# Case Study: A Three-Helix-Face Minibinder Against Thioredoxin-T

The target is Thioredoxin-T from the obscura subgroup of fruit flies; the sequence shown may be one domain of it.

Target sequence: MVHLVQSKEDLDQRVLEAGDKLIVIDFFANWCGPCKIISPKLEELAQQYADSAVVLKVNVDDNEDITIKYNVTSMPTFVFMKNGAVVDIFAGSNSDKLAKSMEKYVTNVCECQLECDQLTDEPGPSEGGSAQSISSIESGTAEAEDAAAADTTNDGAIEAIDQEGVLEN

Starting binder, the first working design: SEEEMLEILRKIVRENSPLELIMLKRENPKLYERLMRFAAENEDFIIETMRREGVSSYELHMYEGFIDHLKEAYRKLNQ

Predicted starting complex, target first:
């Protein structure tokens, strides 16, 4: 079940209430076409993982402060959190990547999290919300950063359109 | 200017960037109001211009969605 975040306080409460569950935050806007395309898949995944994940949506037009906090430069952006710490961030409407990421992070062992027991990435709010404790998937810090901004092979919206599933908007 | 307005639209729409929109609204509210008015009064011009520049049908749809958003915001501003 996907919850539409009403305010920063509402988001903070939902994060607290999630306990050990995975938190997935979808940043969207009503004017964002790719956001609409992936929304049905997110709803499906939220129902599939209802016992192990909390799925939240943040409308960026109604929650500018949250949007700034997470430095959302492109939509949709998905933030994955566990135990109050961000474990991955990526943008784009790739339904398969979203599904794989949810499956990956609802398991007991997060690649990022095992390294995180050292908490060597304790740089708090440094680098764009990378709260990975670490090297773990570290990718949440290095790889996602590039994918979000760089002119890589991945245009986000374009990749999503090439897949048959994206027509399910 | 029309070119200024078009460039602002391109910058926001091409990346679906909420941060660009938020910063515009906060740092230059007069310019944001002009953008809303421009979208409300010139939708056909904007779309035809983007079509002539060769943007894809998908991108045109994205421009239409954002223009509709700005038109609604402009209507609320004028209530």

Every structure and every outcome below is computed by a prediction model; nothing here has been measured in a laboratory.

## 1. Asn16Trp, Ser17Tyr and Gly65Ser

Three binder positions change together. Asn16 and Ser17 lie in the loop between the binder's first two helices. Asn16 pairs backbone to backbone with target Met75 and rests against it, while the Ser17 side chain hydrogen bonds to the backbone of target Thr73. Gly65, on helix 4, makes only slight contact with target Trp31.

The interface score for this triple substitution against the target is likely far worse than that of the working design, which stays unchanged.

In the model, Trp16 keeps the backbone pairing and spreads over target Trp31, Cys32, Pro34 and Met75. Tyr17 lies against Thr73 but no longer makes the serine's hydrogen bond, and the backbone bond from binder Glu15 to target Ser74 disappears. Two bulky aromatic rings may be too much for this tight loop, although the variant does not separate the three changes.

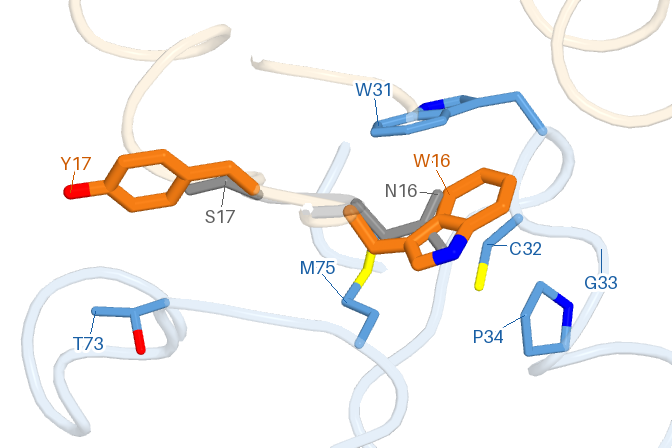
Close-up of Asn16Trp and Ser17Tyr, with the old side chains in gray, the new ones in orange and target residues including Trp31, Pro34, Thr73 and Met75 in blue. Only one of the repeated predictions is pictured each time, with dashes for its possible hydrogen bonds; the text goes by what most predictions agree on, which may be fewer bonds.

## 2. Pro18Ile, Leu19Val and Phe66Val

Pro18 and Leu19 open the binder's second helix. Pro18 sits among target Val60, Thr67, Val72, Ser74 and Met75. Leu19 covers Ile68, Asn71 and Thr73 and pairs through its backbone with Val72. Phe66, on helix 4, lies against target Trp31. All three substitutions exchange one nonpolar side chain for another.

Relative to the working design, the combination is likely strongly detrimental to binding the target, and it is not carried forward.

The model does not settle on a reliable placement for any of the three new residues, so there are no new contacts to interpret. One possible reason is that valine offers Trp31 less surface than phenylalanine and no aromatic ring, but the individual contributions remain unknown.

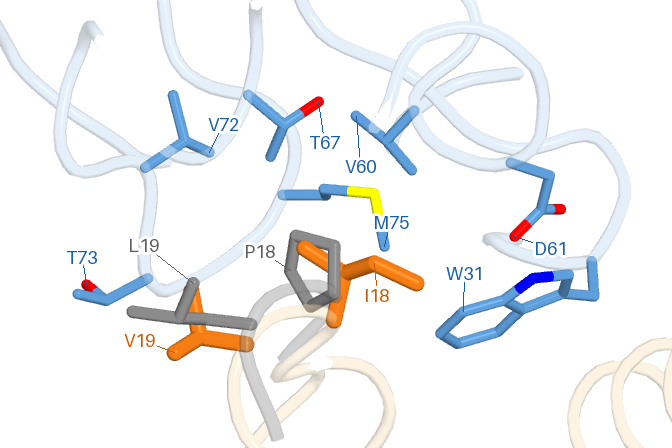
Close-up of Pro18Ile and Leu19Val beside target residues including Val60, Thr67, Val72, Thr73 and Met75.

## 3. Glu15His, Leu21His and His69Leu

Glu15, at the end of helix 1, makes a backbone hydrogen bond to target Ser74. Leu21 on helix 2 and His69 on helix 4 both lie against target Trp31. The variant places histidine at the first two positions and removes it from the third.

With these substitutions, the binder likely ranks alongside the working design, which is retained.

His15 loses the backbone bond and only grazes Thr73 and Ser74. His21 exchanges its contact with Trp31 for a hydrogen bond to target Asp61, and Leu69 now rests against Asp61. Elsewhere, binder Arg26 gains a salt bridge with target Asp65, and Tyr58 reaches Gly33. These new polar contacts may offset the lost cover over Trp31.

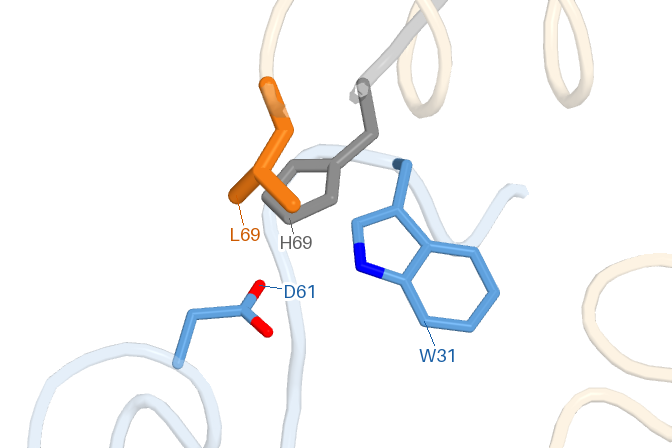
Close-up of His69Leu beside target Trp31 and Asp61.

## 4. Asn16His and Phe66Val

This variant returns to two positions already seen. Asn16 still pairs with and leans on target Met75, and Phe66 still covers target Trp31. Histidine brings a ring to the loop, while valine shortens the helix 4 side chain.

The interface score for this pair against the target is likely far worse than that of the working design, so neither substitution is kept.

His16 preserves the backbone pairing with Met75 and touches Pro34, and Val66 still reaches Trp31. The backbone bonds from Glu15 to Ser74 and from Leu19 to Val72 are both lost, though Leu19 now rests against Val72. The loss of these two anchors may explain the result, but the pair does not show which substitution causes it.

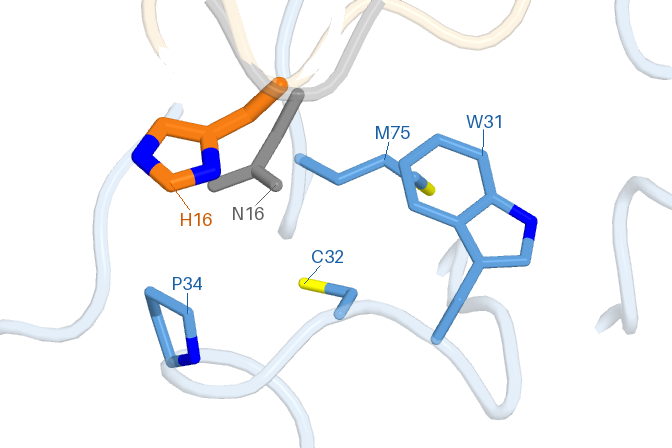
Close-up of Asn16His beside target Trp31, Cys32, Pro34 and Met75.

## 5. Ile22Trp

Ile22 sits on helix 2 and nestles against target Glu64, Thr67 and Ile68. Tryptophan is also largely nonpolar but much larger. This is a single substitution, so its outcome belongs to this position alone.

Ile22Trp is likely, relative to the working design, strongly detrimental to binding the target. Isoleucine stays.

The model gives no dependable position for Trp22. The likeliest reason is size: the space beside Thr67 and Ile68 appears to suit a compact side chain better than a broad double ring.

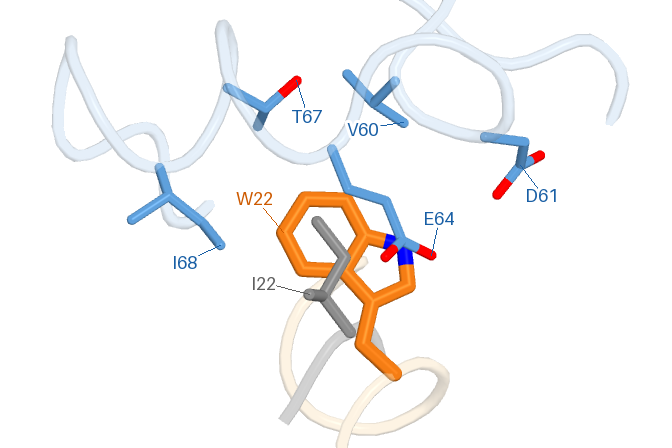
Close-up of Ile22Trp beside target Val60, Asp61, Glu64, Thr67 and Ile68.

## 6. Pro18Ala

Pro18 begins helix 2 and touches target Val60, Thr67, Val72, Ser74 and Met75. Alanine is smaller and lacks the ring that ties proline's side chain to its own backbone.

With Pro18Ala, the binder likely ranks alongside the working design, which remains as it was.

Ala18 keeps contact with Val60 and Met75 and gains a backbone-to-backbone hydrogen bond with Thr73. Arg26 also forms a salt bridge with Asp65. In exchange, Leu19 loses its contact with Ile68 and its backbone bond with Val72. Lost packing and a new backbone bond may roughly cancel.

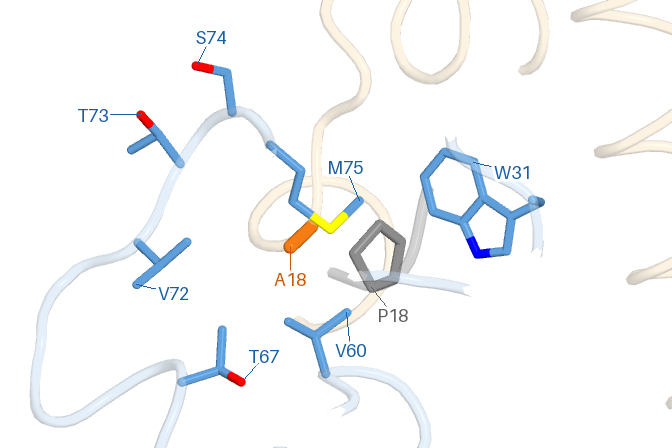
Close-up of Pro18Ala beside target residues including Val60, Thr67, Val72, Thr73 and Met75.

## 7. Glu15Ser and Ser57Glu

Glu15 holds target Ser74 through its backbone, so its side chain is not what makes that bond. Ser57, on helix 4, has no steady contact with the target. The variant removes a negative charge at one position and adds one at the other.

The interface score for this pair against the target is likely better than that of the working design. Both substitutions are carried forward.

Ser15 keeps the backbone bond to Ser74, and Glu57 still has no steady target contact. The only new contact is binder Ser17 resting against Thr73. That is too little to explain the gain, and the pair leaves the credit undivided.

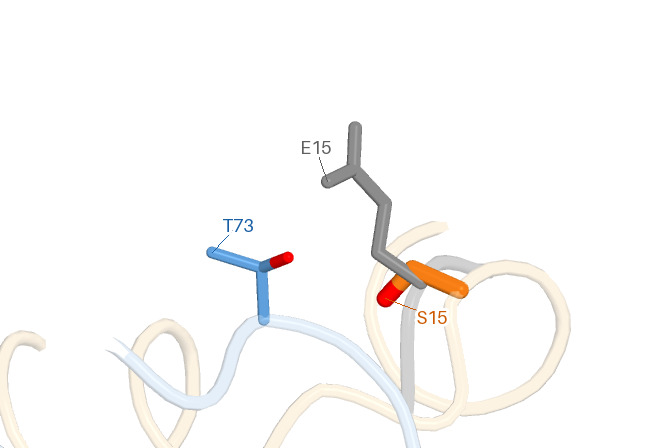
Close-up of Glu15Ser beside target Thr73.

## 8. Asn16Gln and Val55Ala

In the current working design, Asn16 pairs backbone to backbone with target Met75, and its side chain also hydrogen bonds to the Met75 backbone. Val55 lies in a loop without steady target contact. Glutamine keeps asparagine's amide but is longer; alanine is smaller than valine.

This pair is likely, relative to the working design, beneficial for binding the target, and it becomes part of the new working design.

Gln16 retains the backbone pairing and now touches Cys32, while Ala55 remains out of contact. The extra reach of glutamine may help, but a contribution from Val55Ala cannot be excluded.

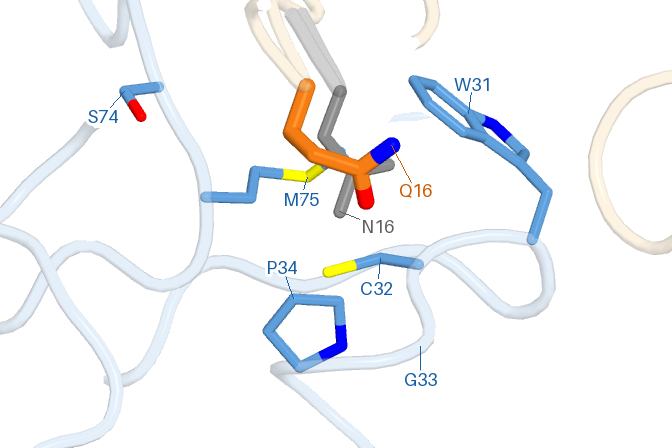
Close-up of Asn16Gln beside target Trp31, Cys32, Gly33, Pro34, Ser74 and Met75.

## 9. Leu19Arg and Leu21His

Both positions lie on helix 2. Leu19 contacts target Ile68, Asn71 and Val72 and pairs through its backbone with Val72. Leu21 covers target Trp31. Each substitution replaces a nonpolar side chain with a more polar one.

With this pair, the binder likely ranks far below the working design, and both leucines are retained.

Arg19 hydrogen bonds to Asn71 and rests against Thr73, while His21 hydrogen bonds to Asp61. Pro18 also gains contact with Thr73. However, the backbone bonds from position 19 to Val72 and from Ser15 to Ser74 are gone. Their loss may outweigh the new side-chain contacts, though the pair does not assign blame to either substitution.

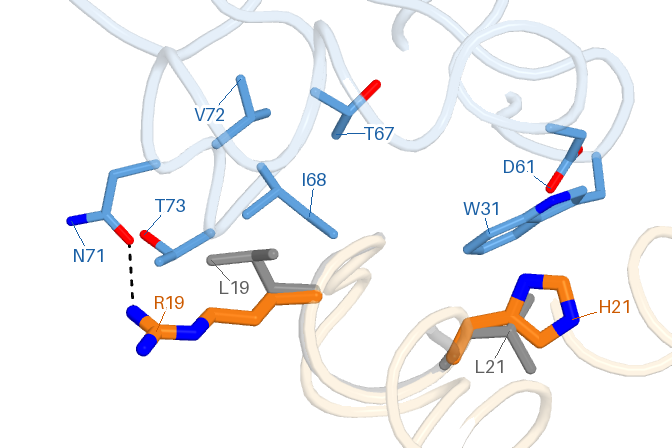
Close-up of Leu19Arg and Leu21His beside target residues including Trp31, Asp61, Ile68, Asn71 and Thr73.

## 10. Glu2Asp and Leu19Arg

Arginine appears again at position 19, where leucine contacts Ile68, Asn71 and Val72 and pairs with the Val72 backbone. This time it accompanies Glu2Asp, a change near the start of helix 1 that keeps the negative charge and lies away from any steady target contact.

The interface score for this pair against the target is likely far worse than that of the working design, which stands.

Arg19 touches only Thr73, and the backbone bond to Val72 is absent. Binder Met23 also loses its contact with Ile68. The missing backbone anchor is again a plausible reason, but the two substitutions are not separated.

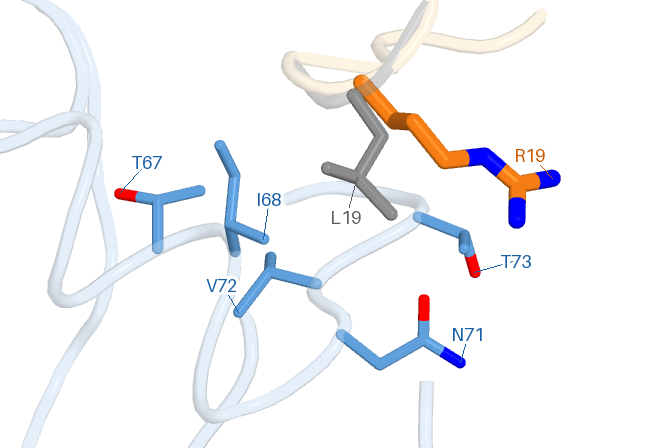
Close-up of Leu19Arg beside target Thr67, Ile68, Asn71, Val72 and Thr73.

## 11. Ser15Glu

This single substitution restores the glutamate that position 15 carried at the outset. In the working design, Ser15 makes a backbone hydrogen bond to target Ser74.

Ser15Glu is likely, relative to the working design, beneficial for binding the target. It is carried forward, alongside Gln16, Ala55 and Glu57.

Glu15 makes the same backbone bond to Ser74, so the listed contacts do not explain the improvement. The result does suggest that Ser15 was not the source of the earlier gain, although the surrounding design has changed since then.

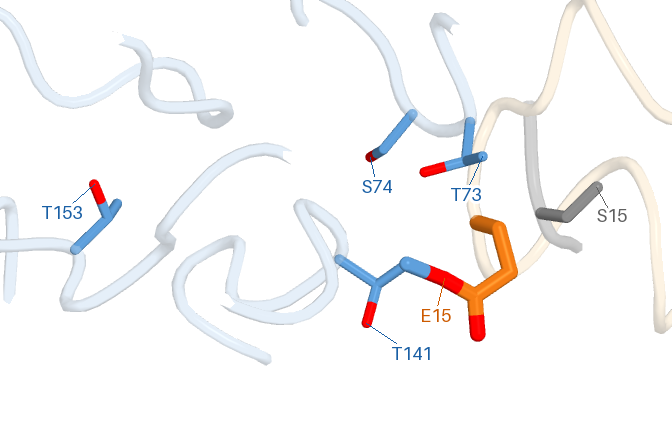
Close-up of Ser15Glu beside target Thr73, Ser74, Thr141 and Thr153.

## 12. Leu19Arg

Here the arginine substitution stands alone. Leu19 contacts target Ile68 and Asn71 and pairs through its backbone with Val72.

With Leu19Arg, the binder likely ranks alongside the working design, which keeps leucine.

Arg19 preserves the backbone bond to Val72, hydrogen bonds to Asn71 and rests against Thr73, giving up contact with Ile68. With the backbone anchor in place, the polar contacts may compensate for the lost nonpolar one.

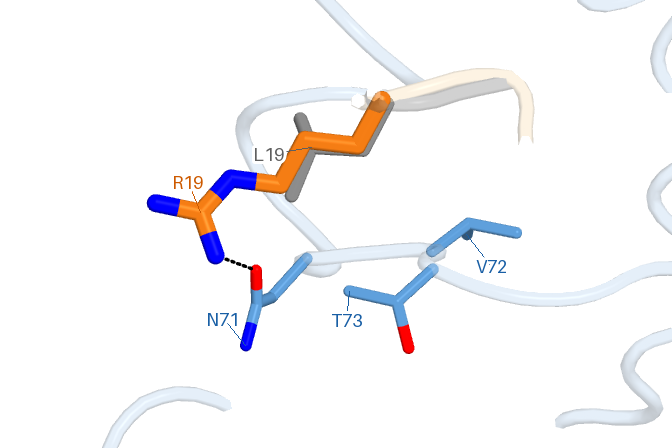
Close-up of Leu19Arg beside target Asn71, Val72 and Thr73, with the old binder laid onto the new pose.

## 13. Pro18Ala, Leu19Arg and Gly65Asp

Two familiar substitutions join a new one. Pro18 touches target Val60, Thr67, Val72, Ser74 and Met75; Leu19 contacts Ile68 and Asn71 and pairs with Val72. Gly65, on helix 4, has no side chain to extend and only grazes Trp31. Aspartate gives it a negative charge.

The interface score for this triple substitution against the target is likely better than that of the working design. All three changes are carried forward.

Ala18 and Arg19 each form a backbone-to-backbone bond with Thr73. Ala18 also touches Val60 and Met75, and Arg19 rests against Thr73. Asp65 lies against Trp31 and forms a salt bridge with target Lys36. The costs are Gln16's contact with Met75 and Ser17's hydrogen bond to the Thr73 backbone. The opposite charges of Asp65 and Lys36 offer a plausible reason for the gain, but Asp65 is not tested alone.

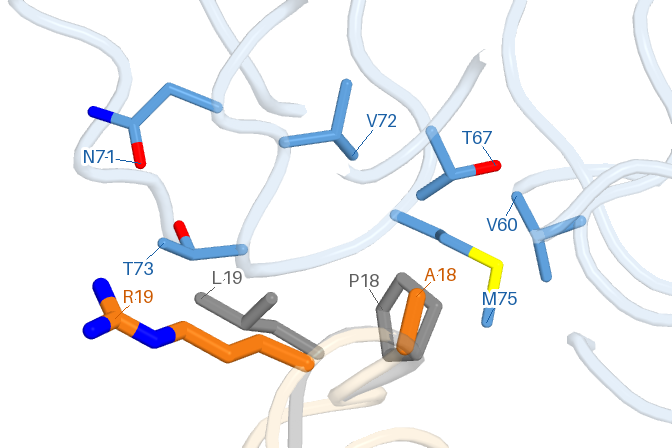
Close-up of Pro18Ala and Leu19Arg beside target residues including Val60, Asn71, Val72, Thr73 and Met75, with the old binder laid onto the new pose.

## 14. Ile12Gly, Glu15Lys and Gln16Asn

Ile12, on helix 1, covers target Trp31. Glu15 now makes only slight contact with Ser74 and Met75. Gln16 touches Cys32 and Pro34, hydrogen bonds through its side chain to the Gly33 backbone, and pairs with Met75. The variant removes one side chain, reverses a charge and shortens an amide.

This combination is likely, relative to the working design, strongly detrimental to binding the target, and it is set aside.

Gly12 only grazes Trp31, and Lys15 touches no more than Glu15 did. Asn16 keeps the Met75 pairing and contacts Cys32, Pro34 and Met75, but loses the bond to Gly33. Reduced nonpolar cover over Trp31 may contribute, though the three effects remain entangled.

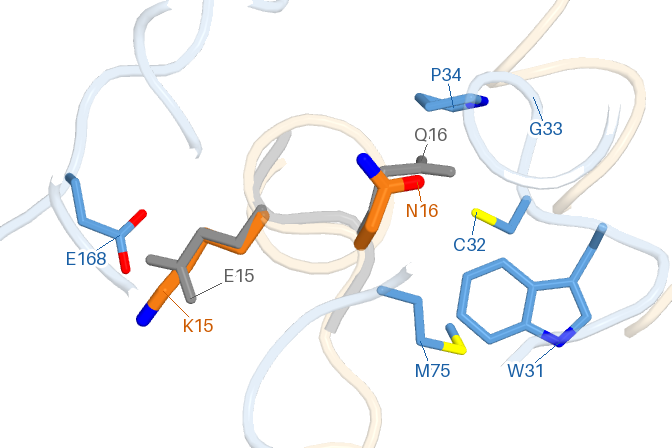
Close-up of Glu15Lys and Gln16Asn beside target residues including Trp31, Cys32, Gly33, Pro34 and Met75, with the old binder laid onto the new pose.

## 15. Lys25Phe and Phe66Trp

Lys25, on helix 2, forms a salt bridge with target Glu64. Phe66, on helix 4, lies against target Trp31. Phenylalanine removes the positive charge at the first position; tryptophan enlarges the aromatic side chain at the second.

With this pair, the binder likely ranks far below the working design, and neither change is adopted.

The model places neither new residue reliably. Phenylalanine cannot form a salt bridge with Glu64, which may be part of the reason, but the effect of Trp66 is not isolated.

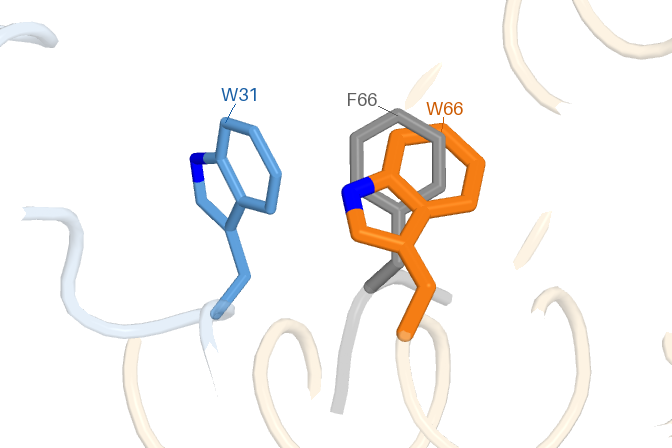
Close-up of Phe66Trp beside target Trp31.

## The final design

The best design is the one formed in section 13. It differs from the starting binder by Asn16Gln, Pro18Ala, Leu19Arg, Val55Ala, Ser57Glu and Gly65Asp, and is predicted to be far better against the target.

Final binder sequence: SEEEMLEILRKIVREQSARELIMLKRENPKLYERLMRFAAENEDFIIETMRREGASEYELHMYEDFIDHLKEAYRKLNQ

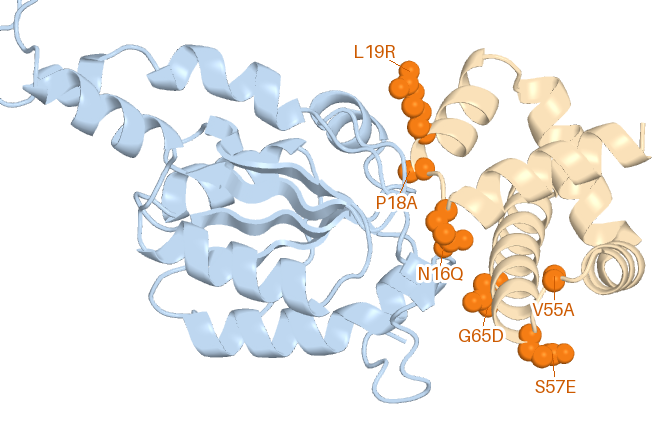
The whole final complex, with the target in pale blue, the binder in pale orange and the side chains that differ from the start shown as orange spheres.

## What this target wants from a binder

The predictions favor a nonpolar, partly aromatic cover over target Trp31, supplied by binder Ile12, Leu21 and Phe66, with His69 alongside. Every combination that alters Phe66 fares far worse, although none tests it alone. Leu21 and His69 look more tolerant: both change in a variant that holds level. Nearby, Tyr58 and Met62 rest against Pro34, and Asp65 suits the positive charge of Lys36.

Along the target's loop from Val72 to Met75, backbone pairing appears to matter. Position 16 favors glutamine; tryptophan, histidine and a return to asparagine all appear in much weaker combinations. Position 18 accepts alanine, and position 19 accepts arginine when its backbone bond to the target persists. At position 15, glutamate is favored over serine, for reasons the contacts do not reveal.

On helix 2, position 22 wants compact isoleucine, and tryptophan there is best avoided. Positively charged Lys25 and Arg26 suit target Glu64, so giving up that charge is a doubtful trade. Overall, the predictions favor keeping the Trp31 cover and backbone pairings intact while adding well-placed complementary charge at the edge.